Variants of a minibinder against Vibrio citrate lyase holo-[acyl-carrier protein] synthase

Target sequence: MYSGPTISLQQLLTSREERAEKQRAWSRELAAPLVSFTINMVGPIKRNQIAKTAFDHGIHAIKDACVLHDIEIKRAQATDNDAGYQMLFCMANIEALYLKKIMLAIEETHPLGRLFDIDVIDSKGVLLSRDDFELVRRRCLICDEQAKVCARTQAHSLQQLIEKMSEMVNELDSK

Starting binder sequence: MSAKERMEATLWKLDFYLEPFDEIFDRTVRAVNAAGDDDAALQRVYDDLMAELRRNPVWRMMAYR

Computed backbone of the complex, before any changes:
Amino acid sequence: MYSGPTISLQQLLTSREERAEKQRAWSRELAAPLVSFTINMVGPIKRNQIAKTAFDHGIHAIKDACVLHDIEIKRAQATDNDAGYQMLFCMANIEALYLKKIMLAIEETHPLGRLFDIDVIDSKGVLLSRDDFELVRRRCLICDEQAKVCARTQAHSLQQLIEKMSEMVNELDSK
Amino acid sequence: MSAKERMEATLWKLDFYLEPFDEIFDRTVRAVNAAGDDDAALQRVYDDLMAELRRNPVWRMMAYR
Repeated sequence: MYSGPTISLQQLLTSREERAEKQRAWSRELAAPLVSFTINMVGPIKRNQIAKTAFDHGIHAIKDACVLHDIEIKRAQATDNDAGYQMLFCMANIEALYLKKIMLAIEETHPLGRLFDIDVIDSKGVLLSRDDFELVRRRCLICDEQAKVCARTQAHSLQQLIEKMSEMVNELDSK
Repeated sequence: MSAKERMEATLWKLDFYLEPFDEIFDRTVRAVNAAGDDDAALQRVYDDLMAELRRNPVWRMMAYR
């Protein structure tokens, strides 16, 4: 259900800036790779059941990958507010590049992976960017076009995107 | 619907798609706030956003289609 508090674009911008500052602070303190996880939730209602369900699935997927790859989680902090759901992990026993590859695999293969935004920050505080060609491979939720093509052409309404995201979450939960 | 409302509705749709362009999104939100209800300024902000997206190497590759 797409229901919850409405935020402004300024509130969204402030939240993104605060998240970036927290990442920098942890990088300075811990000098270890970080995983920053949020949900690509469309529209001004970020704190909703669709995002919450996707967030919980994504957290589970990240933790499972850590178990599978013998990655130690040194610190984890969730943030839950009107701007949505965020998780920050500090990881040990893994090189940042390999960590990035593992996180990309989650985004690419998980049924909800197109809703996940999983960033990796190396031990020196540098955000590991995706290869430009890797970004071309991300698909639109509604059609088979690449997501940035849909963004540039504004091919889909806000309501269409919300409905698709709701369908994806409901199908996975099958309750 | 005012020009500002149209621009904000556009940004709410694009927020989902602009992951690799987070800086562009943030700059655009700031520009919308600065433009207020000035329709000509809002149109310029929109045109600048579209131009920036077209200049991105990934977008240029897509434009060959």

All structures and effects described here are computed, not measured by experiment.

1. Q: The starting binder is the first parent sequence. Its Trp12 (helix 1) touches target Ile7, Ser8, Leu9, Leu12, Gly43, Pro44 and Lys46, and its Phe25 (helix 2) touches target Leu12. Is Trp12Tyr + Phe25Met predicted to help or hurt binding? A: It hurts, and no reliable binding pose emerges. Smaller side chains may cover this largely nonpolar surface less well, though either change could be responsible.

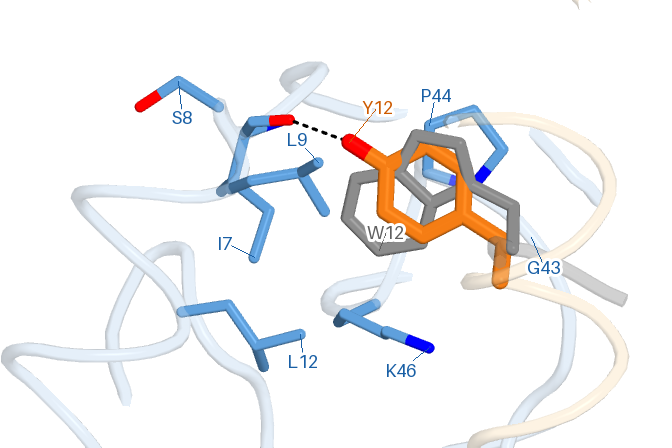
Trp12Tyr, with the old side chain gray, the new one orange and target residues, including Leu9, Leu12 and Pro44, blue. In every panel, a dashed line is a polar contact in that particular model; a bond that most other predictions lack is treated as absent in the text.

2. Q: Binder Lys13 (helix 1) rests on target Leu158, and binder Val58 (helix 4) on target Asp132 and Lys148. Is Lys13Met + Val58Leu a predicted gain, loss or neutral for binding? A: Neutral, so the parent sequence stays. The methionine meets target Leu161 and the leucine target Val136, apparently trading old contacts for others of similar worth.

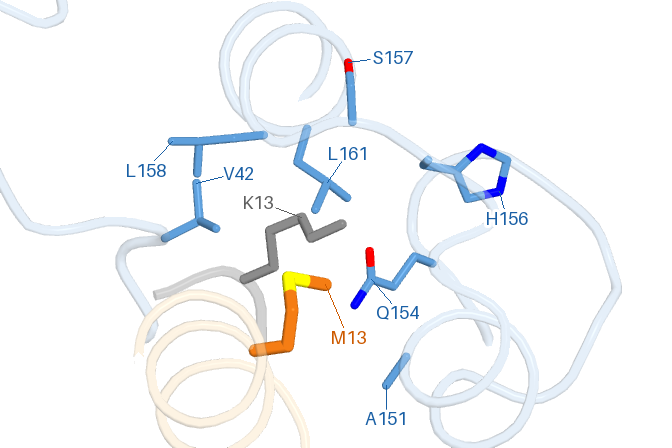
Lys13Met near target Gln154, Leu158 and Leu161.

3. Q: Imagine Trp12Gln + Met62Ser, replacing the binder's ring against target Leu9, Leu12 and Pro44 and its helix 4 methionine against target Lys148 and Val149. How would predicted affinity compare with the parent sequence's? A: Far lower. The binder cannot be placed with confidence. Both changes substitute smaller polar groups, probably sacrificing nonpolar packing.

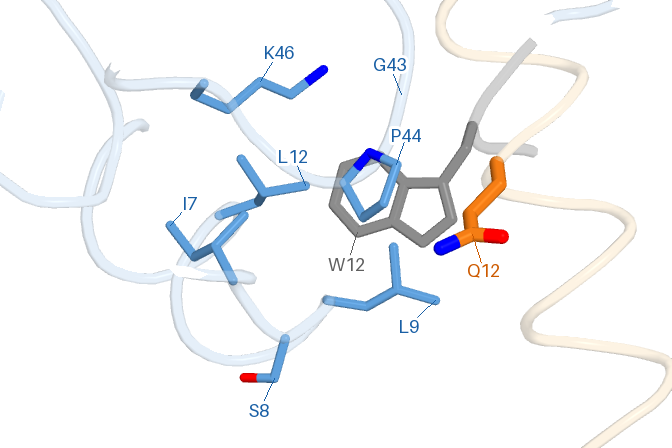
Trp12Gln with target Leu9, Leu12, Gly43 and Pro44.

4. Q: Binder loop residue Tyr17 contacts target Ala147, Cys150, Ala151 and Leu161, while binder Trp59 (helix 4) contacts target Ala151 and Arg152. Could you tell me whether Tyr17Val + Trp59Gln is expected to bind more tightly or more loosely? A: Neither, and it is not kept. The valine retains only target Ala147, and the glutamine has no lasting partner. The pose shifts, bringing binder Leu53 and Arg54 against target Arg152, which may compensate despite the neighbouring positive charges.

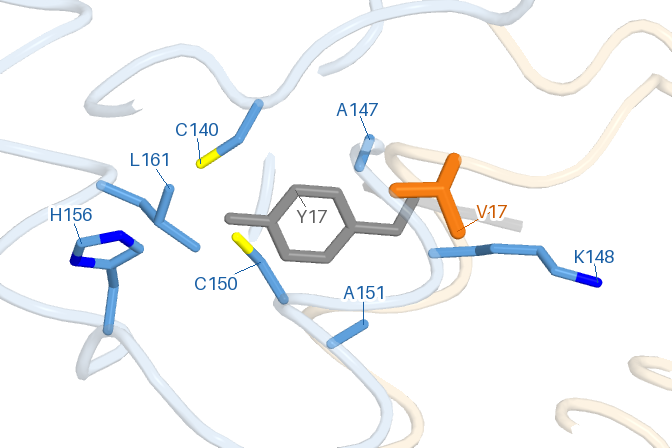
Tyr17Val near target Ala147, Cys150, Ala151 and Leu161.

5. Q: In binder helix 1, Trp12 lies against target Leu9, Leu12 and Pro44, and Asp15 forms a salt bridge with target Lys46. Does Trp12Leu + Asp15Tyr help or hurt modelled binding? A: It hurts, leaving the pose uncertain. Losing the broad ring, the charge pair or both could explain this.

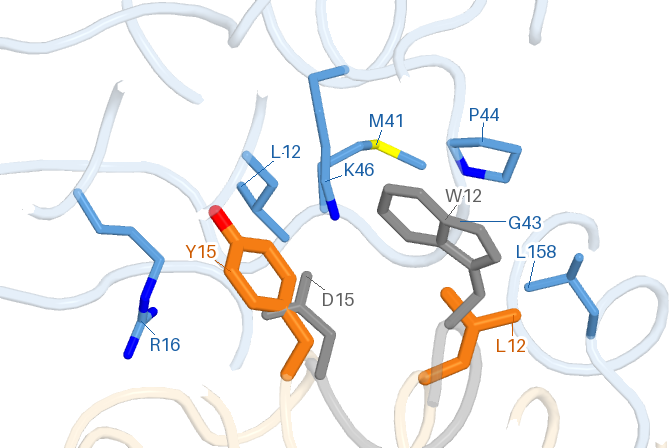
Trp12Leu + Asp15Tyr laid onto the parent's pose, with target Leu12, Pro44 and Lys46.

6. Q: Binder Leu14 (helix 1) touches target Ala151, while the binder's terminal Arg65 has no regular partner. How would you label Leu14His + Arg65Trp for predicted binding: gain, loss or neutral? A: Neutral, and the parent sequence stands. In a shifted pose, the histidine grazes target Gln154 and the tryptophan target Ala151, suggesting that neither position contributes much.

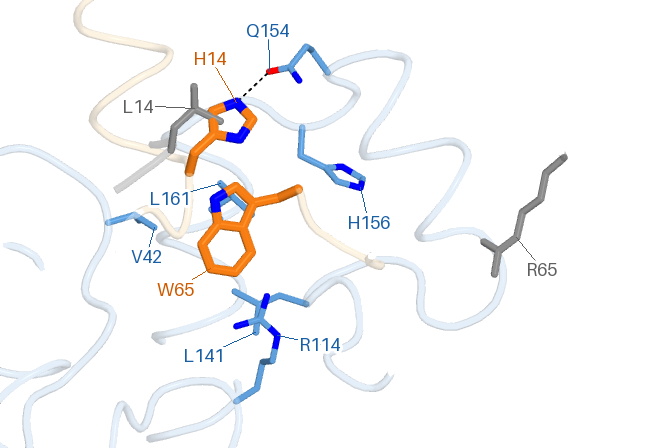
Leu14His + Arg65Trp, with the parent laid onto the new pose, near target Val42, Gln154 and His156.

7. Q: Binder Phe25 touches target Leu12, and binder Ala63 (helix 4) makes no consistent contact. Picture a version differing only by Phe25Trp + Ala63Phe: how would its computed affinity compare? A: Higher, and it becomes the parent sequence. The tryptophan spans target Leu9, Leu12 and Arg16, while the new phenylalanine just brushes target Gln154. Broader coverage of the target helix is a plausible reason, although the changes are not tested separately.

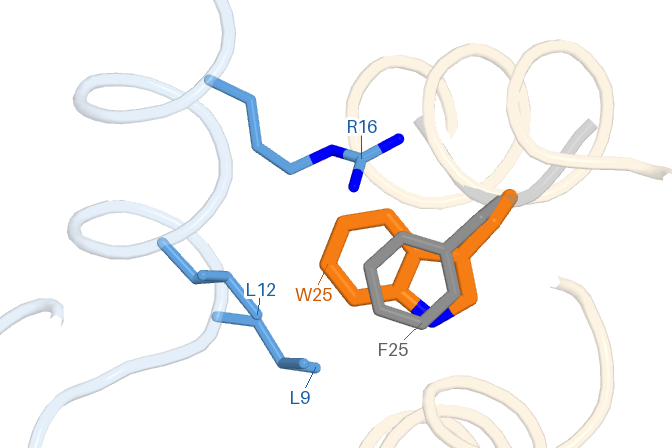
Phe25Trp beside target Leu9, Leu12 and Arg16.

8. Q: Binder Arg6 (helix 1) has no stable target partner, and binder Pro20 (helix 2) sits on target Leu135. Would you kindly say whether Arg6Lys + Pro20Tyr is predicted to bind more tightly or more loosely? A: More tightly, and both changes are carried forward. The lysine also lacks a partner, and the tyrosine still meets target Leu135. Binder Glu19 no longer sits near target Asp117, possibly easing repulsion, but the contacts offer no clear explanation.

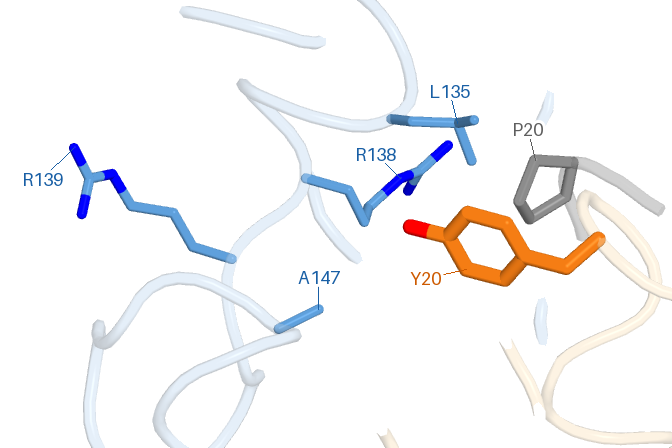
Pro20Tyr with target Leu135, Arg138 and Ala147.

9. Q: In binder helix 2, Glu19 forms a salt bridge with target Arg138, and Asp22 skims target Arg16. Does Glu19Gln + Asp22Arg help or hurt predicted binding? A: It hurts. The glutamine hydrogen-bonds to target Arg138, and the arginine pairs with target Asp117 but also approaches target Arg19. The new salt bridge may not repay the lost one and the added repulsion.

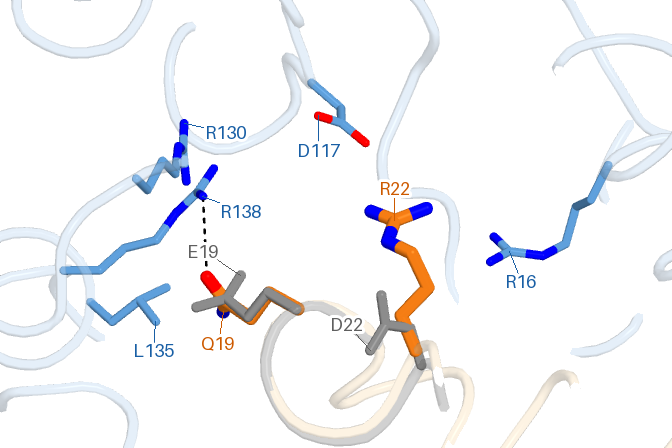
Glu19Gln + Asp22Arg among target Arg16, Asp117 and Arg138.

10. Q: Binder Glu8 (helix 1) leans on target Leu9, and binder Met61 (helix 4) on target Lys148. Is Glu8Arg + Met61Trp a gain, loss or neutral for computed binding? A: A large loss, with no dependable pose. Charge reversal or added bulk could be responsible, but there are no reliable contacts to tell them apart.

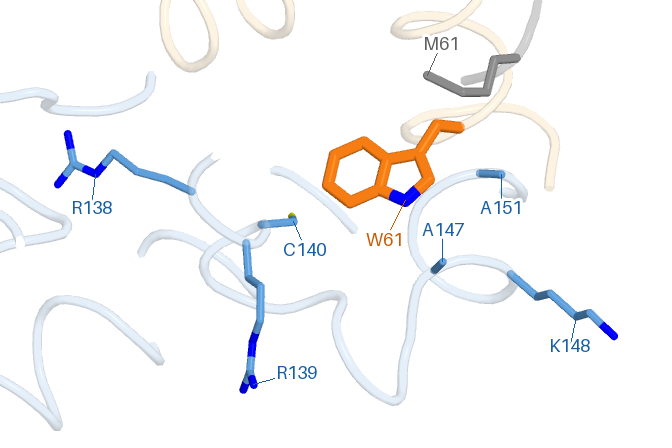
Met61Trp near target Arg138, Ala147 and Lys148.

11. Q: In binder helix 2, Leu18 contacts target Arg16, and Tyr20 contacts target Leu135. Suppose a variant carries Leu18Trp + Tyr20Ser: how would its expected affinity compare? A: Lower than the parent sequence's. The tryptophan takes over target Leu135, while the serine finds no steady partner. One large ring apparently does not replace the packing of two separate side chains.

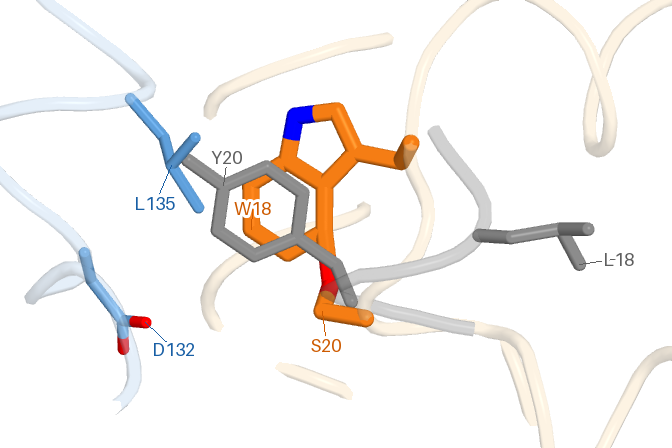
Leu18Trp + Tyr20Ser, with the parent laid onto the new pose, beside target Asp132 and Leu135.

12. Q: Binder Trp25 now covers target Leu9, Leu12, Leu13 and Arg16, and binder Met62 touches target Ala151. Could you say whether Trp25Tyr + Met62Thr is modelled to bind more tightly or more loosely? A: Much more loosely, and its placement is unresolved. Both side chains shrink, which may weaken packing on two target patches at once.

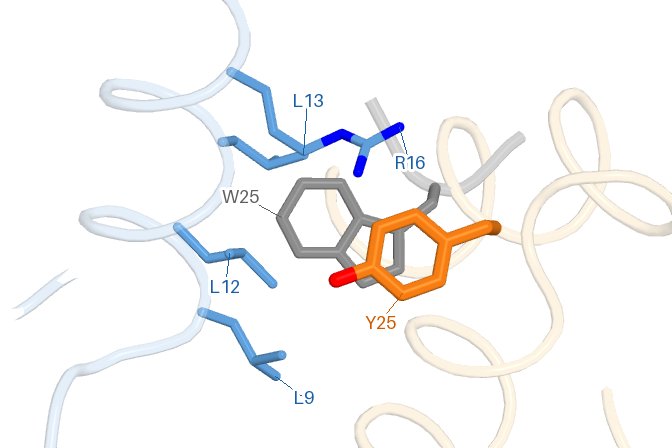
Trp25Tyr with target Leu9, Leu12, Leu13 and Arg16.

13. Q: Binder Asp15 pairs with target Lys46, and binder Met62 rests on target Ala151. Is Asp15Asn + Met62Arg expected to help or hurt binding? A: Neither, so it is not adopted. The asparagine hydrogen-bonds to target Lys46, and the arginine makes no persistent contact. The pose shifts, and binder Trp12 gains a backbone hydrogen bond with target Gly43. These bonds may offset what is lost.

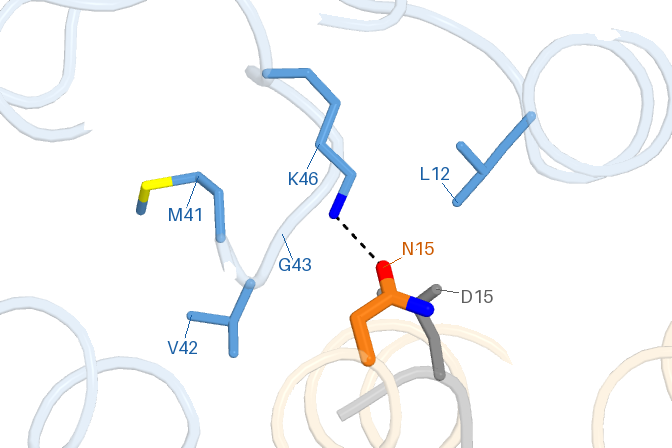
Asp15Asn near target Met41, Gly43 and Lys46.

14. Q: Binder Leu11 (helix 1) touches target Leu9, and binder Trp25 lies across target Leu9, Leu12, Leu13 and Arg16. Which label fits the predicted binding of Leu11Met + Trp25Asp: gain, loss or neutral? A: Loss, by a wide margin. The pose moves, and the methionine keeps target Leu9, but the aspartate hardly reaches target Arg16. The likeliest reason is that a small charged group cannot cover the leucines as a ring does.

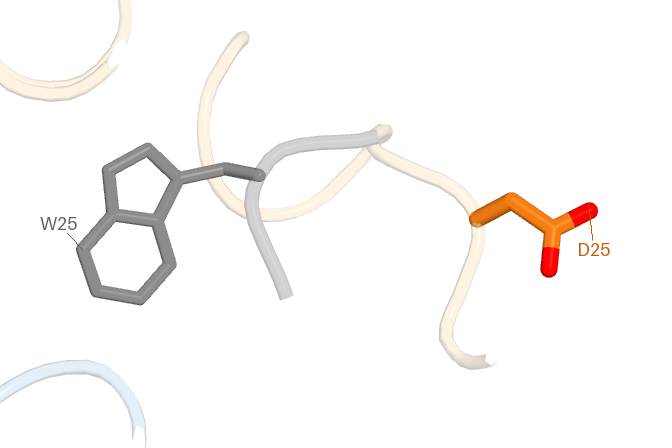
Trp25Asp, with the parent laid onto the new pose and no target residue near enough to draw.

15. Q: Binder Asp26 (helix 2) touches target Leu13 and forms a salt bridge with target Arg16, while binder Met61 meets target Lys148. Imagine Asp26Glu + Met61Glu: how would modelled affinity compare? A: Roughly unchanged, and the parent sequence remains. Both glutamates keep their predecessors' partners, which probably explains the tolerance.

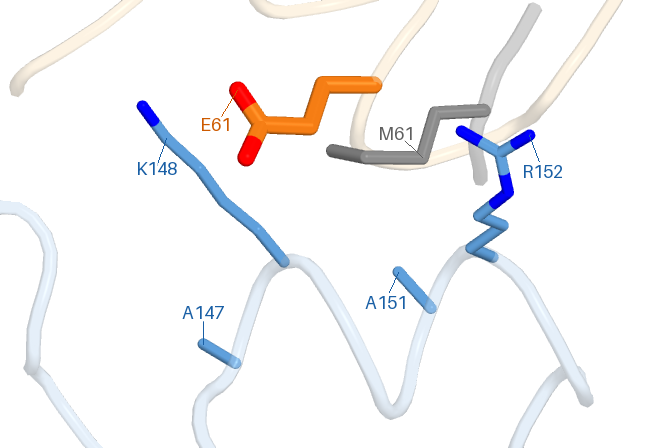
Met61Glu beside target Lys148, Ala151 and Arg152.

16. Q: Binder Asp15 and Asp26 form salt bridges with target Lys46 and Arg16, respectively. Would you please tell me whether Asp15Leu + Asp26Glu is predicted to bind more tightly or more loosely? A: Far more loosely, without a trustworthy pose. Since Asp26Glu is tolerated in variant 15, suspicion falls on the leucine, whose side chain, unlike aspartate or asparagine, cannot hydrogen-bond to target Lys46.

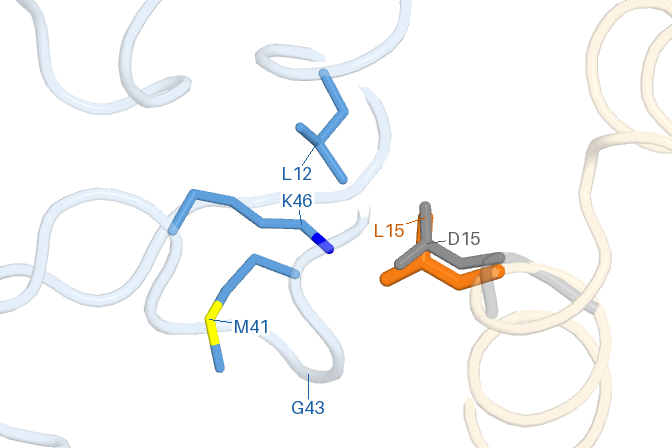
Asp15Leu laid onto the parent's pose, with target Leu12, Gly43 and Lys46.

17. Q: Binder Asp26 contacts target Leu13 and Arg16, and binder loop residue Tyr64 lightly brushes target Arg152. Does Asp26Arg + Tyr64Gly help or hurt computed binding? A: It helps, giving a new parent sequence. The arginine keeps target Leu13, the glycine has no lasting contact, and target Arg16 now pairs with binder Asp15. That rearranged salt bridge may contribute, though neither change is isolated.

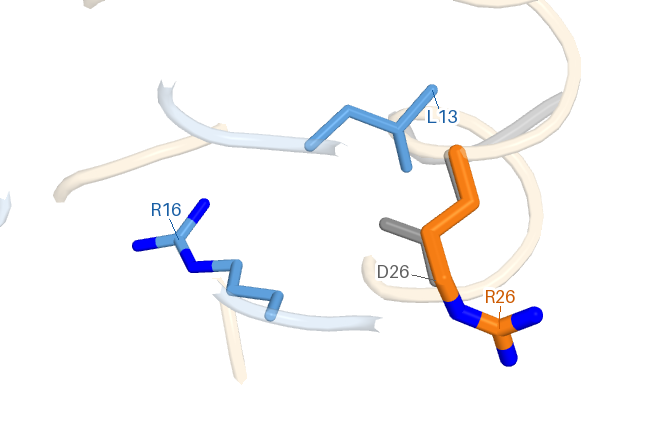
Asp26Arg with target Leu13 and Arg16.

18. Q: Binder Tyr17 grazes target Ala147 and Ala151, while binder Met62 contacts target Lys148 and Ala151 and shares a backbone hydrogen bond with target Arg152. Is Tyr17Val + Met62Trp a predicted binding gain, loss or neutral? A: A large loss. The valine has no steady partner, the tryptophan loses target Ala151 but keeps the rest, and binder Phe16 loses target Asn40. The tryptophan may fit poorly, since variant 4 tolerates Tyr17Val, but that involves a different parent sequence.

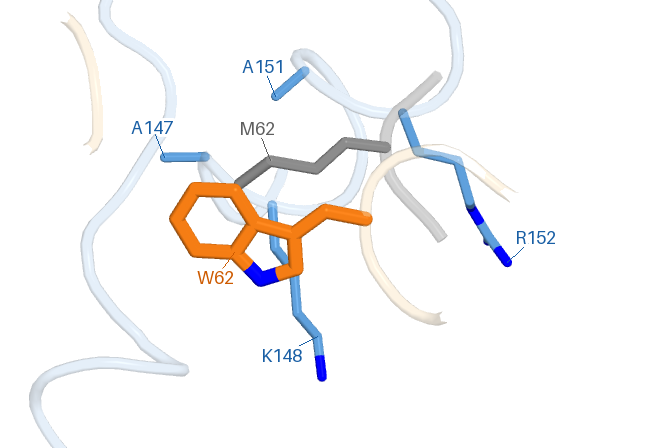
Met62Trp near target Lys148, Ala151 and Arg152.

19. Q: Binder Glu8 touches target Leu9, and binder Val29 (helix 2) touches target Leu9 and Leu13. Consider Glu8Asp + Val29Ala: how would its predicted affinity compare? A: Far lower. The aspartate keeps target Leu9, but the alanine reaches only target Leu13. Binder Trp12, Phe16 and Arg26 also lose contacts, suggesting that the shorter side chains loosen the wider fit.

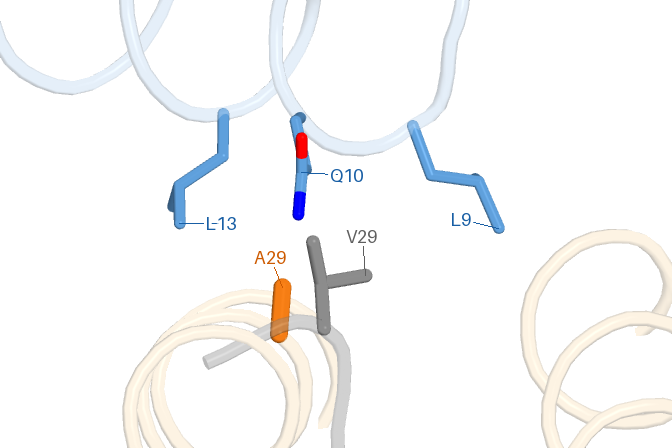
Val29Ala beside target Leu9, Gln10 and Leu13.

The best design overall is variant 17, which is predicted to bind far better than the start. It carries Arg6Lys + Pro20Tyr + Phe25Trp + Asp26Arg + Ala63Phe + Tyr64Gly, and its interface is modelled with confidence.

Final sequence: MSAKEKMEATLWKLDFYLEYFDEIWRRTVRAVNAAGDDDAALQRVYDDLMAELRRNPVWRMMFGR

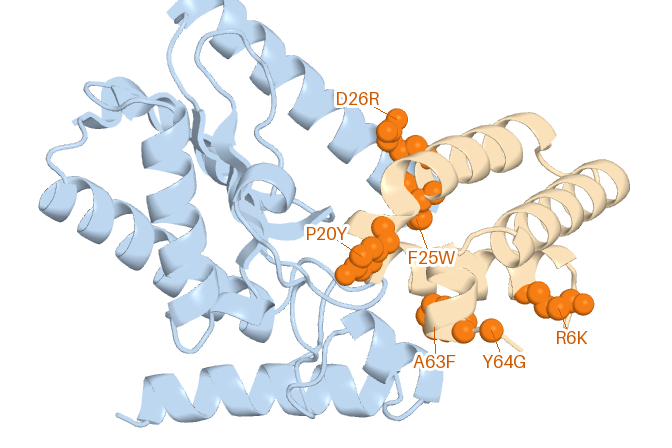
The final complex, with the target pale blue, the binder pale orange and side chains that differ from the start as orange spheres.

The predictions favor broad nonpolar coverage of target Leu9, Leu12 and Leu13, supplied by tryptophans at binder positions 12 and 25 with support from Leu11 and Val29. They also favor a hydrogen-bond acceptor at binder position 15, where aspartate pairs with target Lys46 and Arg16. In the final model, binder Phe16 adds nonpolar contact with target Val42, Leu161 and Met165, while binder Tyr20, Met61, Met62 and Phe63 cover target Lys148 and Ala151. Binder Arg30 and Asn33 provide polar partners for target Glu17 and Gln10, and binder position 26 need not be acidic.

In the binder, the predictions argue against shrinking Trp12, Trp25 or Val29 and against placing leucine or tyrosine at position 15. They also suggest caution with Glu8, Met62 and the stretch from Leu18 to Asp22. Because every variant combines two changes, these preferences for single positions remain inferences.